# Designing a nanobody against ribosomal protein bS20

The target was small ribosomal subunit protein bS20 from an Acidobacteriota bacterium.

Target sequence: MANIKSAAKKARRDVKARLRNRGSRSSLKTQLKSFDALILSGNRAEALKLLPAIFGLVDRAQKTGLIHKNAANRKKSRLSIKVKKLK

Starting nanobody, numbered sequentially along the chain: QVQLQESGGGLEQPGGSLRLSCATSGVISNIVITGWYRQAPGKQRELVATFSKGGSTNYADFVEGRFTISRDNAKNTVYLQMNGLRPEDTAVYYCHALRVDYRRGAIYSYWGQGTQVTVSS

Modelled complex:
């Protein structure tokens, strides 16, 4: 009986943590989607100016555990390539 | 806060023309892109045209020279002149703006409510 209640309490804490992380990932997704819209518009100058800020966003997501280090590095590399291919 | 108000949608015949307007109000100083997207029933929202702060324009391939985006700086209004309308152009057309906050390193996306364009088959 005590072990069942302890497991239920842990499960609720785990659900709350997932909801916070999901909200933060949703905000990250929104910013990356907005940056992709900037790339799609073909505005190379603005994309280059904003690239460091987008890198900072990805780095903060890595530091807070939202994404793994390897995923963060890959995402930054792919974003840089996209911007450099703009004419 | 930025507000976008579309107008000019309606019902047209194939080959007809419409001119959409998007009036921008609020904090407009760092809007770097204004443009048009569209969404047909059951489809994803897709880019139609953009107008950059520097005056550059970009068009989706399906536009095929039929649409022209322009800006009246005095009125803070962006237009989409739509000529040679086809039934597949039927969609809700949304005005879109990207504003950059360089201090926070953030990009804010703003959407209008949409205006319906219907081209009879």
């Amino acid at each position: 009986m005590a072990n069942i209640k302890s497991a239920a309490k842990k499960a609720r804490r785990d659900v709350k943590a997932r909801l916070r992380n999901r909200g933060s990932r949703s905000s990250l997704k929104t910013q990356l989607k907005s940056f992709d819209a900037l790339i799609l518009s073909g505005n190379r100058a603005e994309a280059l100016k904003l690239l460091p800020a987008i890198f900072g966003l990805v780095d903060r997501a890595q530091k807070t555990g939202l994404i793994h280090k390897n995923a963060a590095n890959r995402k930054k590399s792919r974003l840089s390539i996209k911007v450099k291919k703009l004419k | 806060q930025v507000q976008l108000q579309e107008s000019g949608g309606g019902l047209e015949q194939p080959g007809g023309s419409l001119r959409l307007s998007c009036a921008t109000s609020g904090v407009i100083s760092n809007i770097v892109i204004t443009g048009w997207y569209r969404q047909a029933p059951g489809k994803q929202r897709e880019l139609v045209a953009t107008f950059s702060k520097g005056g550059s324009t970009n068009y989706a391939d399906f536009v095929e020279g039929r649409f022209t985006i322009s800006r009246d700086n005095a009125k803070n209004t962006v237009y989409l002149q739509m000529n040679g309308l086809r039934p597949e152009d039927t969609a809700v057309y949304y005005c879109h703006a990207l504003r950059v906050d360089y201090r926070r390193g953030a990009i804010y996306s703003y959407w209008g409510q949409g205006t319906q364009v219907t081209v009879s088959s």

All structures and binding changes described here were predicted by computer, and none was measured.

## CDR2 and the target's L40 to N43 stretch

When T50->F and N58->D went into the binder together, predicted affinity fell sharply below that of the starting design, which served as the current lead. Both CDR2 residues had rested against target S41, and N58 had hydrogen-bonded to the backbone of target L40. The variant could not be placed confidently. A bulky ring might have crowded S41, or aspartate might have missed asparagine's donor group, but the two effects could not be separated.

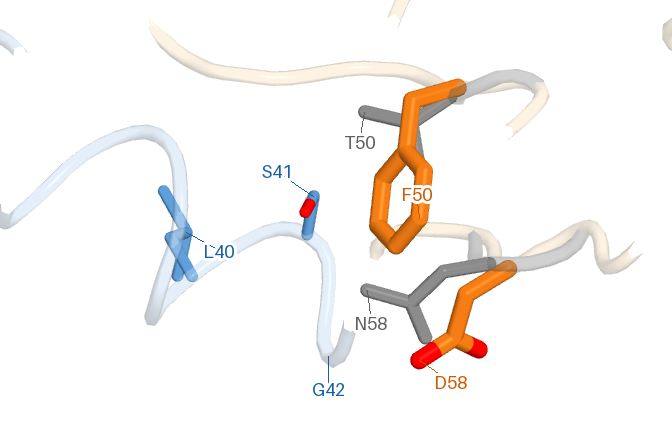
T50->F and N58->D laid onto the earlier pose near target L40, S41 and G42, with old side chains gray, new ones orange and target residues blue. Only one of the repeated predictions is pictured each time, with dashes for its possible hydrogen bonds; only those that persist from model to model count as bonds in the text.

For the S52->G variant, predicted affinity dropped relative to the current lead. This CDR2 serine had only grazed target N43, and the variant had no reliable pose. So slight a contact hardly explained the loss, although glycine may have loosened the loop.

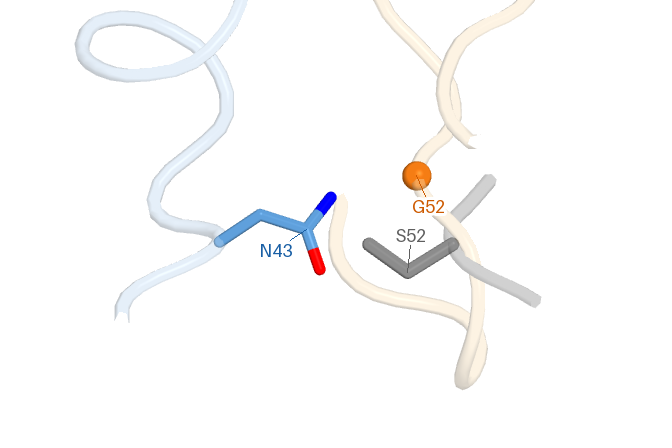
S52->G beside target N43.

## CDR3 and its neighbours along the target helices

The S109->N mutant was expected to bind less avidly than the current lead. In CDR3, S109 had barely reached target S34. The asparagine variant's placement was uncertain, leaving no contacts to explain the decline.

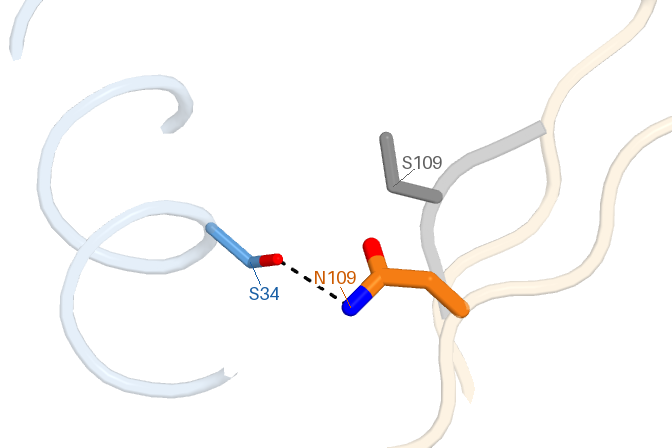
S109->N beside target S34.

The binder bearing L98->A was predicted to stick far worse than the current lead. L98, in CDR3, had lain against target A37 and L38, and no dependable pose emerged without it. Alanine was probably too small to cover that nonpolar patch.

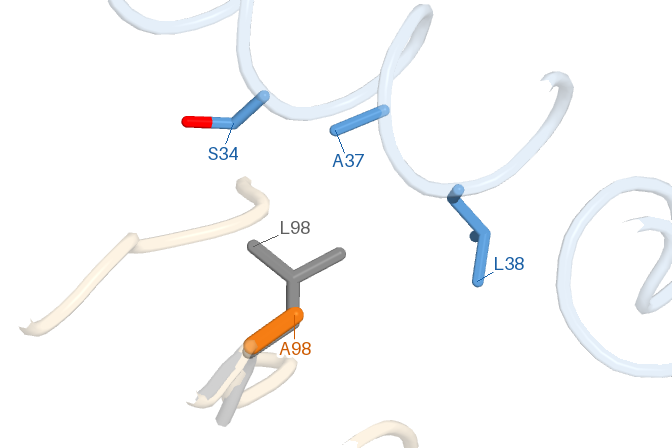
L98->A laid onto the earlier pose near target S34, A37 and L38.

The variant combining I33->L and N58->L came out as likely much looser than the current lead. I33, in CDR1, had touched target L38, S41 and N43, and leucine would have altered its shape. At binder position 58, leucine could not supply a side-chain hydrogen bond to the target's L40 backbone. With the pose unresolved, neither change could be blamed alone.

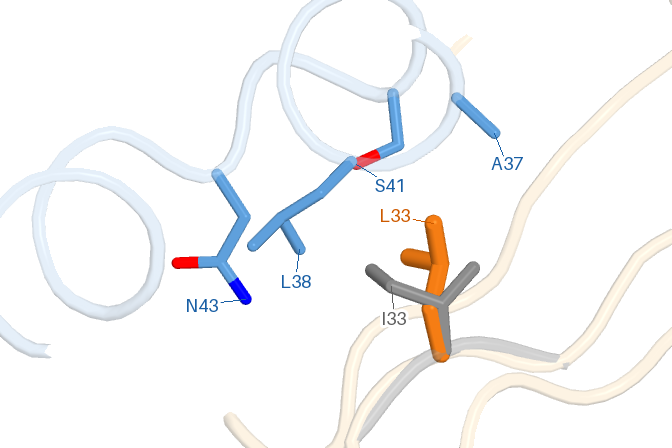
I33->L laid onto the earlier pose near target A37, L38, S41 and N43.

For the binder carrying V100->Q and S109->G, predicted association was disfavored relative to the current lead. V100, in CDR3, had leaned on target L50, while S109 had brushed target S34. No convincing arrangement emerged. A polar amide might have suited L50 poorly, though the glycine could also have contributed.

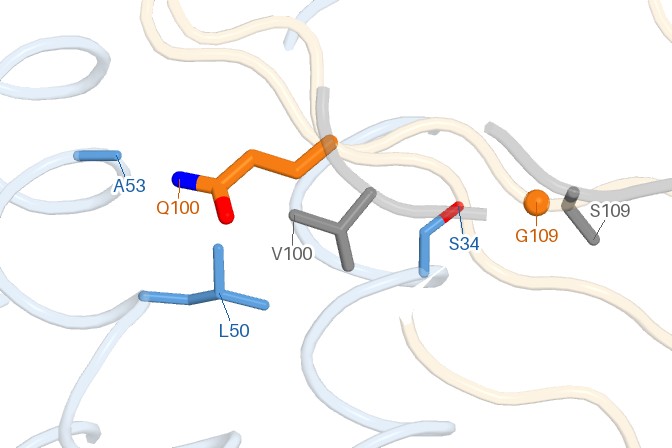
V100->Q and S109->G near target S34, L50 and A53.

When S109->Q went into the binder, predicted affinity rose, and this variant became the current lead. Where serine had scarcely met target S34, glutamine packed against it and formed a hydrogen bond. The backbone of binder I107 also bonded to S34, and framework Y37 met target L40. Since asparagine had fared worse with the same amide group, glutamine's extra reach probably mattered.

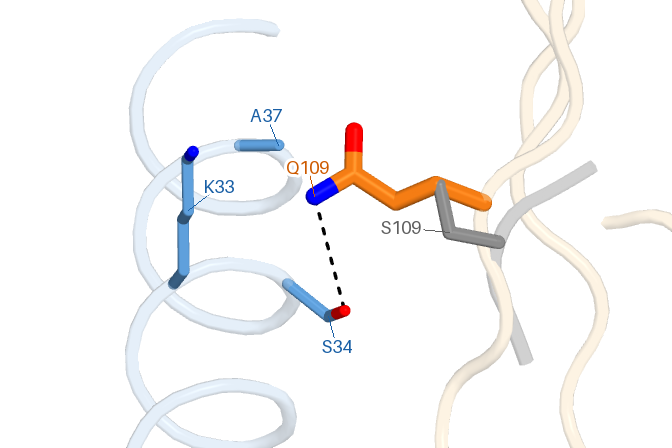
S109->Q near target K33, S34 and A37.

For the A106->L variant, predicted affinity climbed far above the current lead's, and the change was carried forward alongside Q109. This CDR3 alanine had hardly touched target Q31, whereas leucine packed against it, plausibly covering the nonpolar part of that polar side chain. The gain came despite the loss of the newly acquired contacts from binder Y37 and I107.

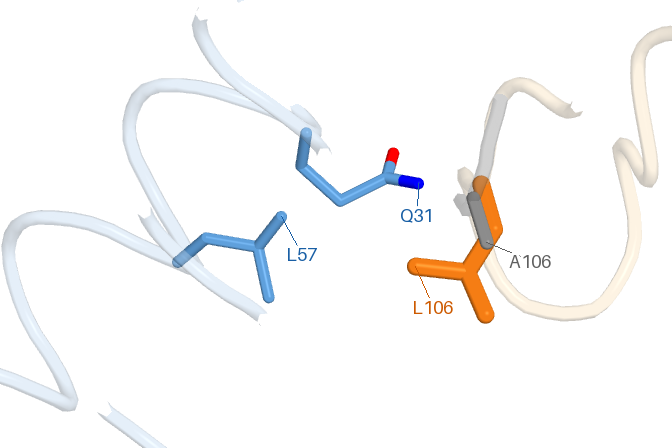
A106->L near target Q31 and L57.

## The polar contacts at target N43 and E46

The S52->N mutant was expected to bind about as avidly as the current lead, so serine stayed. Asparagine turned a glancing contact with target N43 into packing and a hydrogen bond. That bond may only have repaid the cost of taking the polar groups out of water.

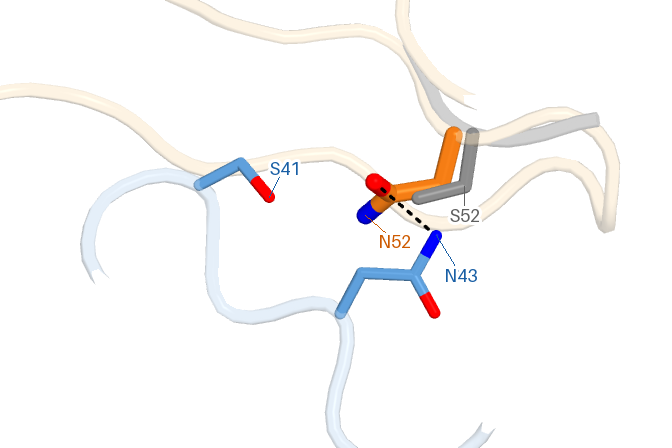
S52->N near target S41 and N43.

The binder bearing Y102->Q was predicted to stick worse than the current lead. In CDR3, Y102 had hydrogen-bonded to target E46 and lain against target K49 and L50. Glutamine only skimmed E46 and K49, apparently replacing neither the ring's surface nor the hydroxyl's bond. Binder Y37 regained target L40, but that did not compensate.

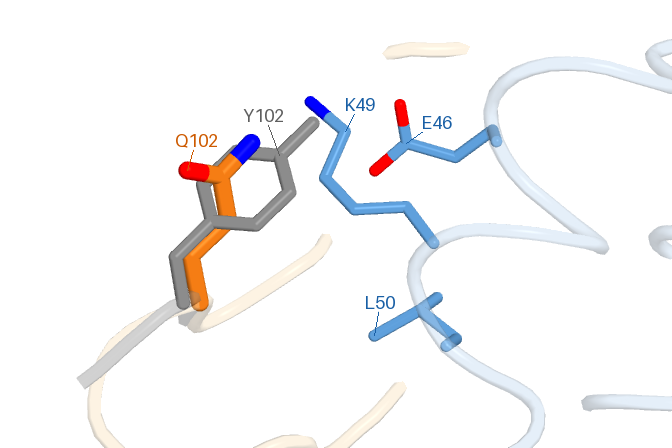
Y102->Q near target E46, K49 and L50.

The Y102->F variant came out as likely far looser than the current lead. Phenylalanine kept the packing on target K49 and L50 but lacked the hydroxyl that had bonded to E46. Both replacements lost that bond, which suggested it was important. The contacts did not explain why the more similar residue suffered more.

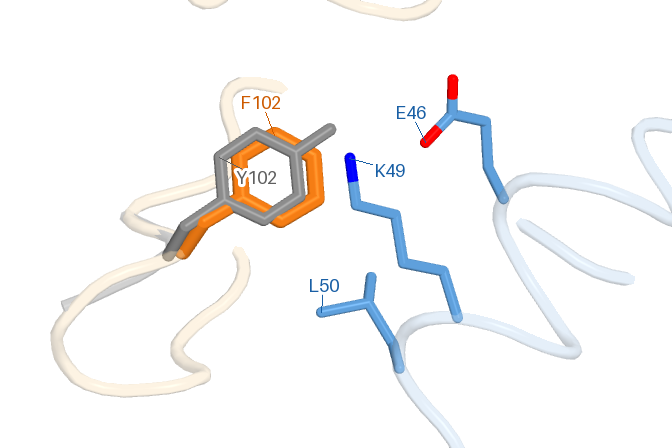
Y102->F near target E46, K49 and L50.

## CDR3 over target A37, L38 and L50

For the binder carrying H96->L, predicted association was strongly disfavored relative to the current lead. H96, at the base of CDR3, had barely met target A37, and leucine made no lasting contact. Elsewhere, binder I33 touched target L38, while binder Y108 and Y110 reached target S24 and G23. This suggested a shifted pose, so histidine may have helped position the loop.

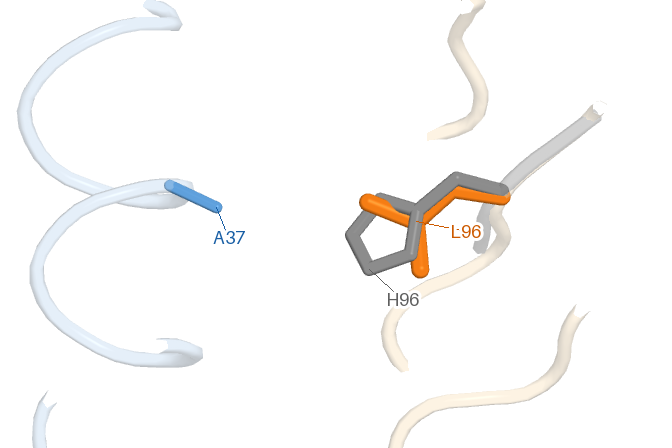
H96->L near target A37, with the old binder laid onto the new pose.

When L98->N went into the binder, predicted affinity fell steeply below the current lead's. Leucine had covered target A37 and L38, and the variant had no trustworthy pose. Asparagine is near leucine in size but polar. Together with the alanine result, this suggested that the position needed both bulk and hydrophobicity.

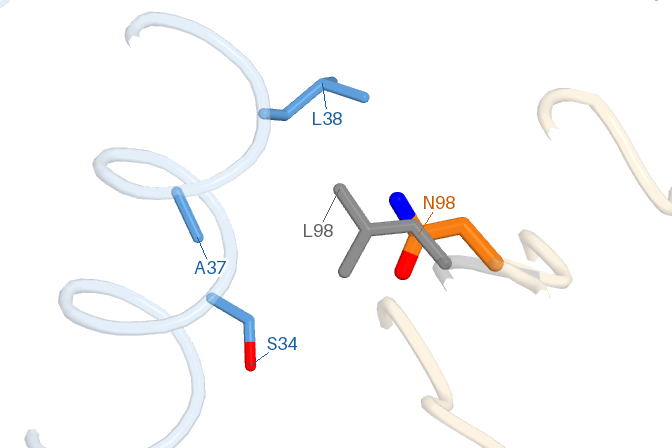
L98->N near target S34, A37 and L38.

For the V100->G variant, predicted affinity sank well below the current lead's. Valine had packed against target L50, whereas glycine held no stable contact. Losing that nonpolar contact was a likely cause, perhaps compounded by a floppier CDR3.

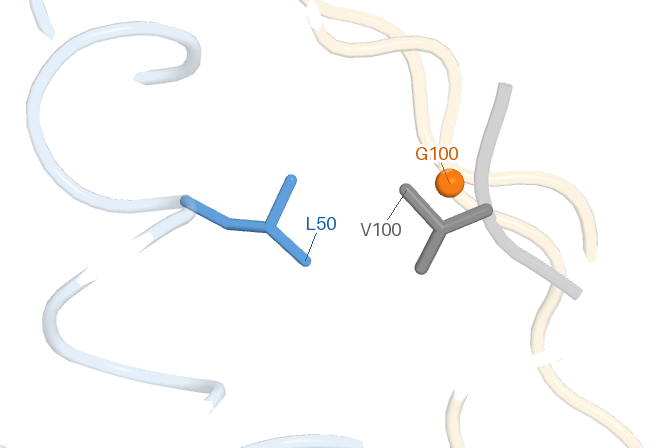
V100->G beside target L50.

## The target's loop, C-terminus and helical rim

The mutant with I33->T and S56->K was expected to bind more avidly than the current lead, and it took over that role. I33 had rested on target S41 and N43, and threonine, similarly branched but polar, hydrogen-bonded to N43. In CDR2, S56 had made no persistent contact, while the longer lysine bonded to the backbone of target G42 and K87.

Binder V32 also gained a backbone hydrogen bond to N43, S52 packed on N43, and Y37 returned to target L40. Both changes offered polar partners to the target's loop, but neither was tested alone.

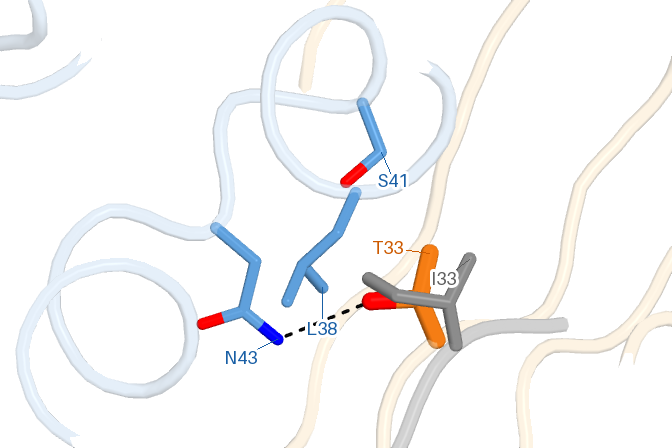
I33->T near target L38, S41 and N43.

The binder bearing G105->L and Q109->P was predicted to stick worse than the current lead. In CDR3, leucine packed on target L50 and A53, which glycine had only brushed. Proline gave up glutamine's hydrogen bond to target S34 and touched target T30 instead.

Binder T33, K56 and L98 gained packing, but Y37 left target L40, T50 lost a hydrogen bond to the target's S41 backbone, and K53 lost a salt bridge to target E46. The lost polar contacts may have outweighed the added packing, though either change could have been responsible.

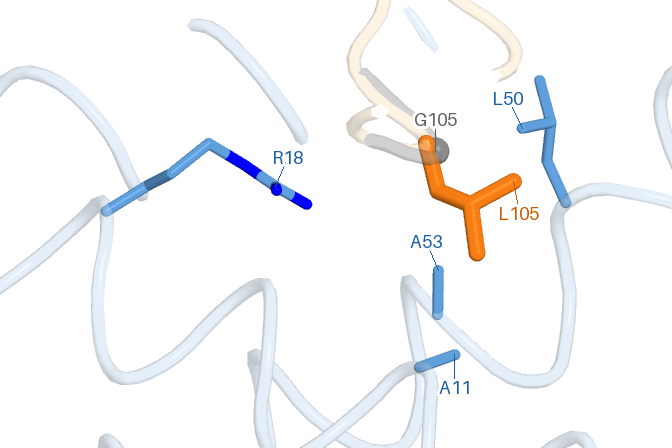
G105->L near target A11, R18, L50 and A53, with the old binder laid onto the new pose.

The K56->R variant came out as likely on par with the current lead, so lysine stayed. Arginine kept the hydrogen bond to the backbone of target K87 but not the one to G42, and binder K53 lost its salt bridge to target E46. Either long, positive side chain seemed acceptable here.

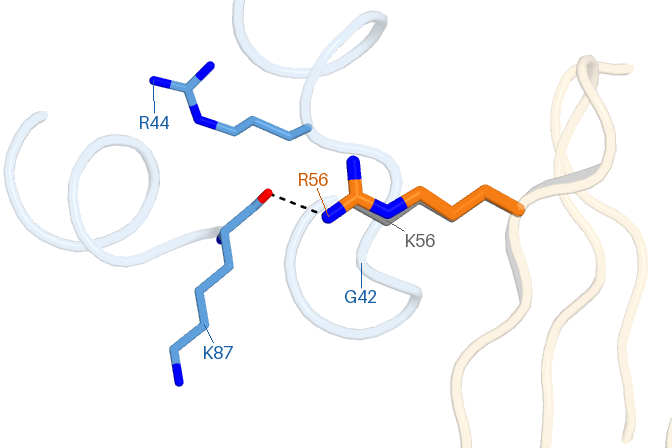
K56->R near target G42, R44 and K87.

For the binder carrying K56->R and D101->N, predicted association was also level with the current lead, and neither change was kept. Arginine again bonded to target K87's backbone, and binder K53 again lost its salt bridge. Position 101 in CDR3 made no sustained target contact as either residue, which plausibly explained why removing its charge mattered little.

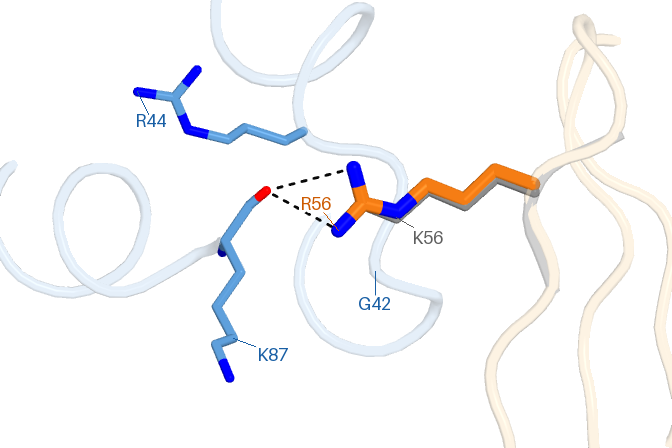
K56->R, from the double variant, near target G42, R44 and K87.

## What this target wants from a binder

The best design carried I33->T, S56->K, A106->L and S109->Q. It had a confidently modelled interface and was predicted to bind far better than the start.

Final sequence: QVQLQESGGGLEQPGGSLRLSCATSGVISNIVTTGWYRQAPGKQRELVATFSKGGKTNYADFVEGRFTISRDNAKNTVYLQMNGLRPEDTAVYYCHALRVDYRRGLIYQYWGQGTQVTVSS

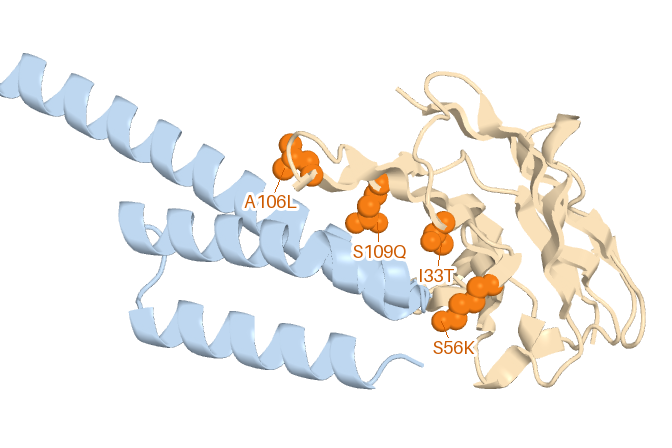
The final complex, with the target pale blue, the binder pale orange and side chains that differ from the start as orange spheres.

Along the target's helices, the predictions favored substantial nonpolar side chains: binder L98 on A37 and L38, V100 on L50, and L106 on Q31. Binder I107 also lay against target S34, F35 and L50, but was never varied. Around this packing, they favored polar groups with enough reach, notably the Y102 hydroxyl for target E46 and Q109 for target S34.

At the target's loop and C-terminus, they favored binder T33 together with lysine or arginine at 56. Binder T50 and N58, bonded to the target backbone around L40 and S41, seemed best retained, although they were only changed in pairs.

The predictions argued against shrinking L98 or V100, making L98 polar, removing the Y102 hydroxyl, or using asparagine at 109. They also disfavored glycine at 52 and leucine at 96, where the original residues had barely touched the target yet may have supported the binder's shape.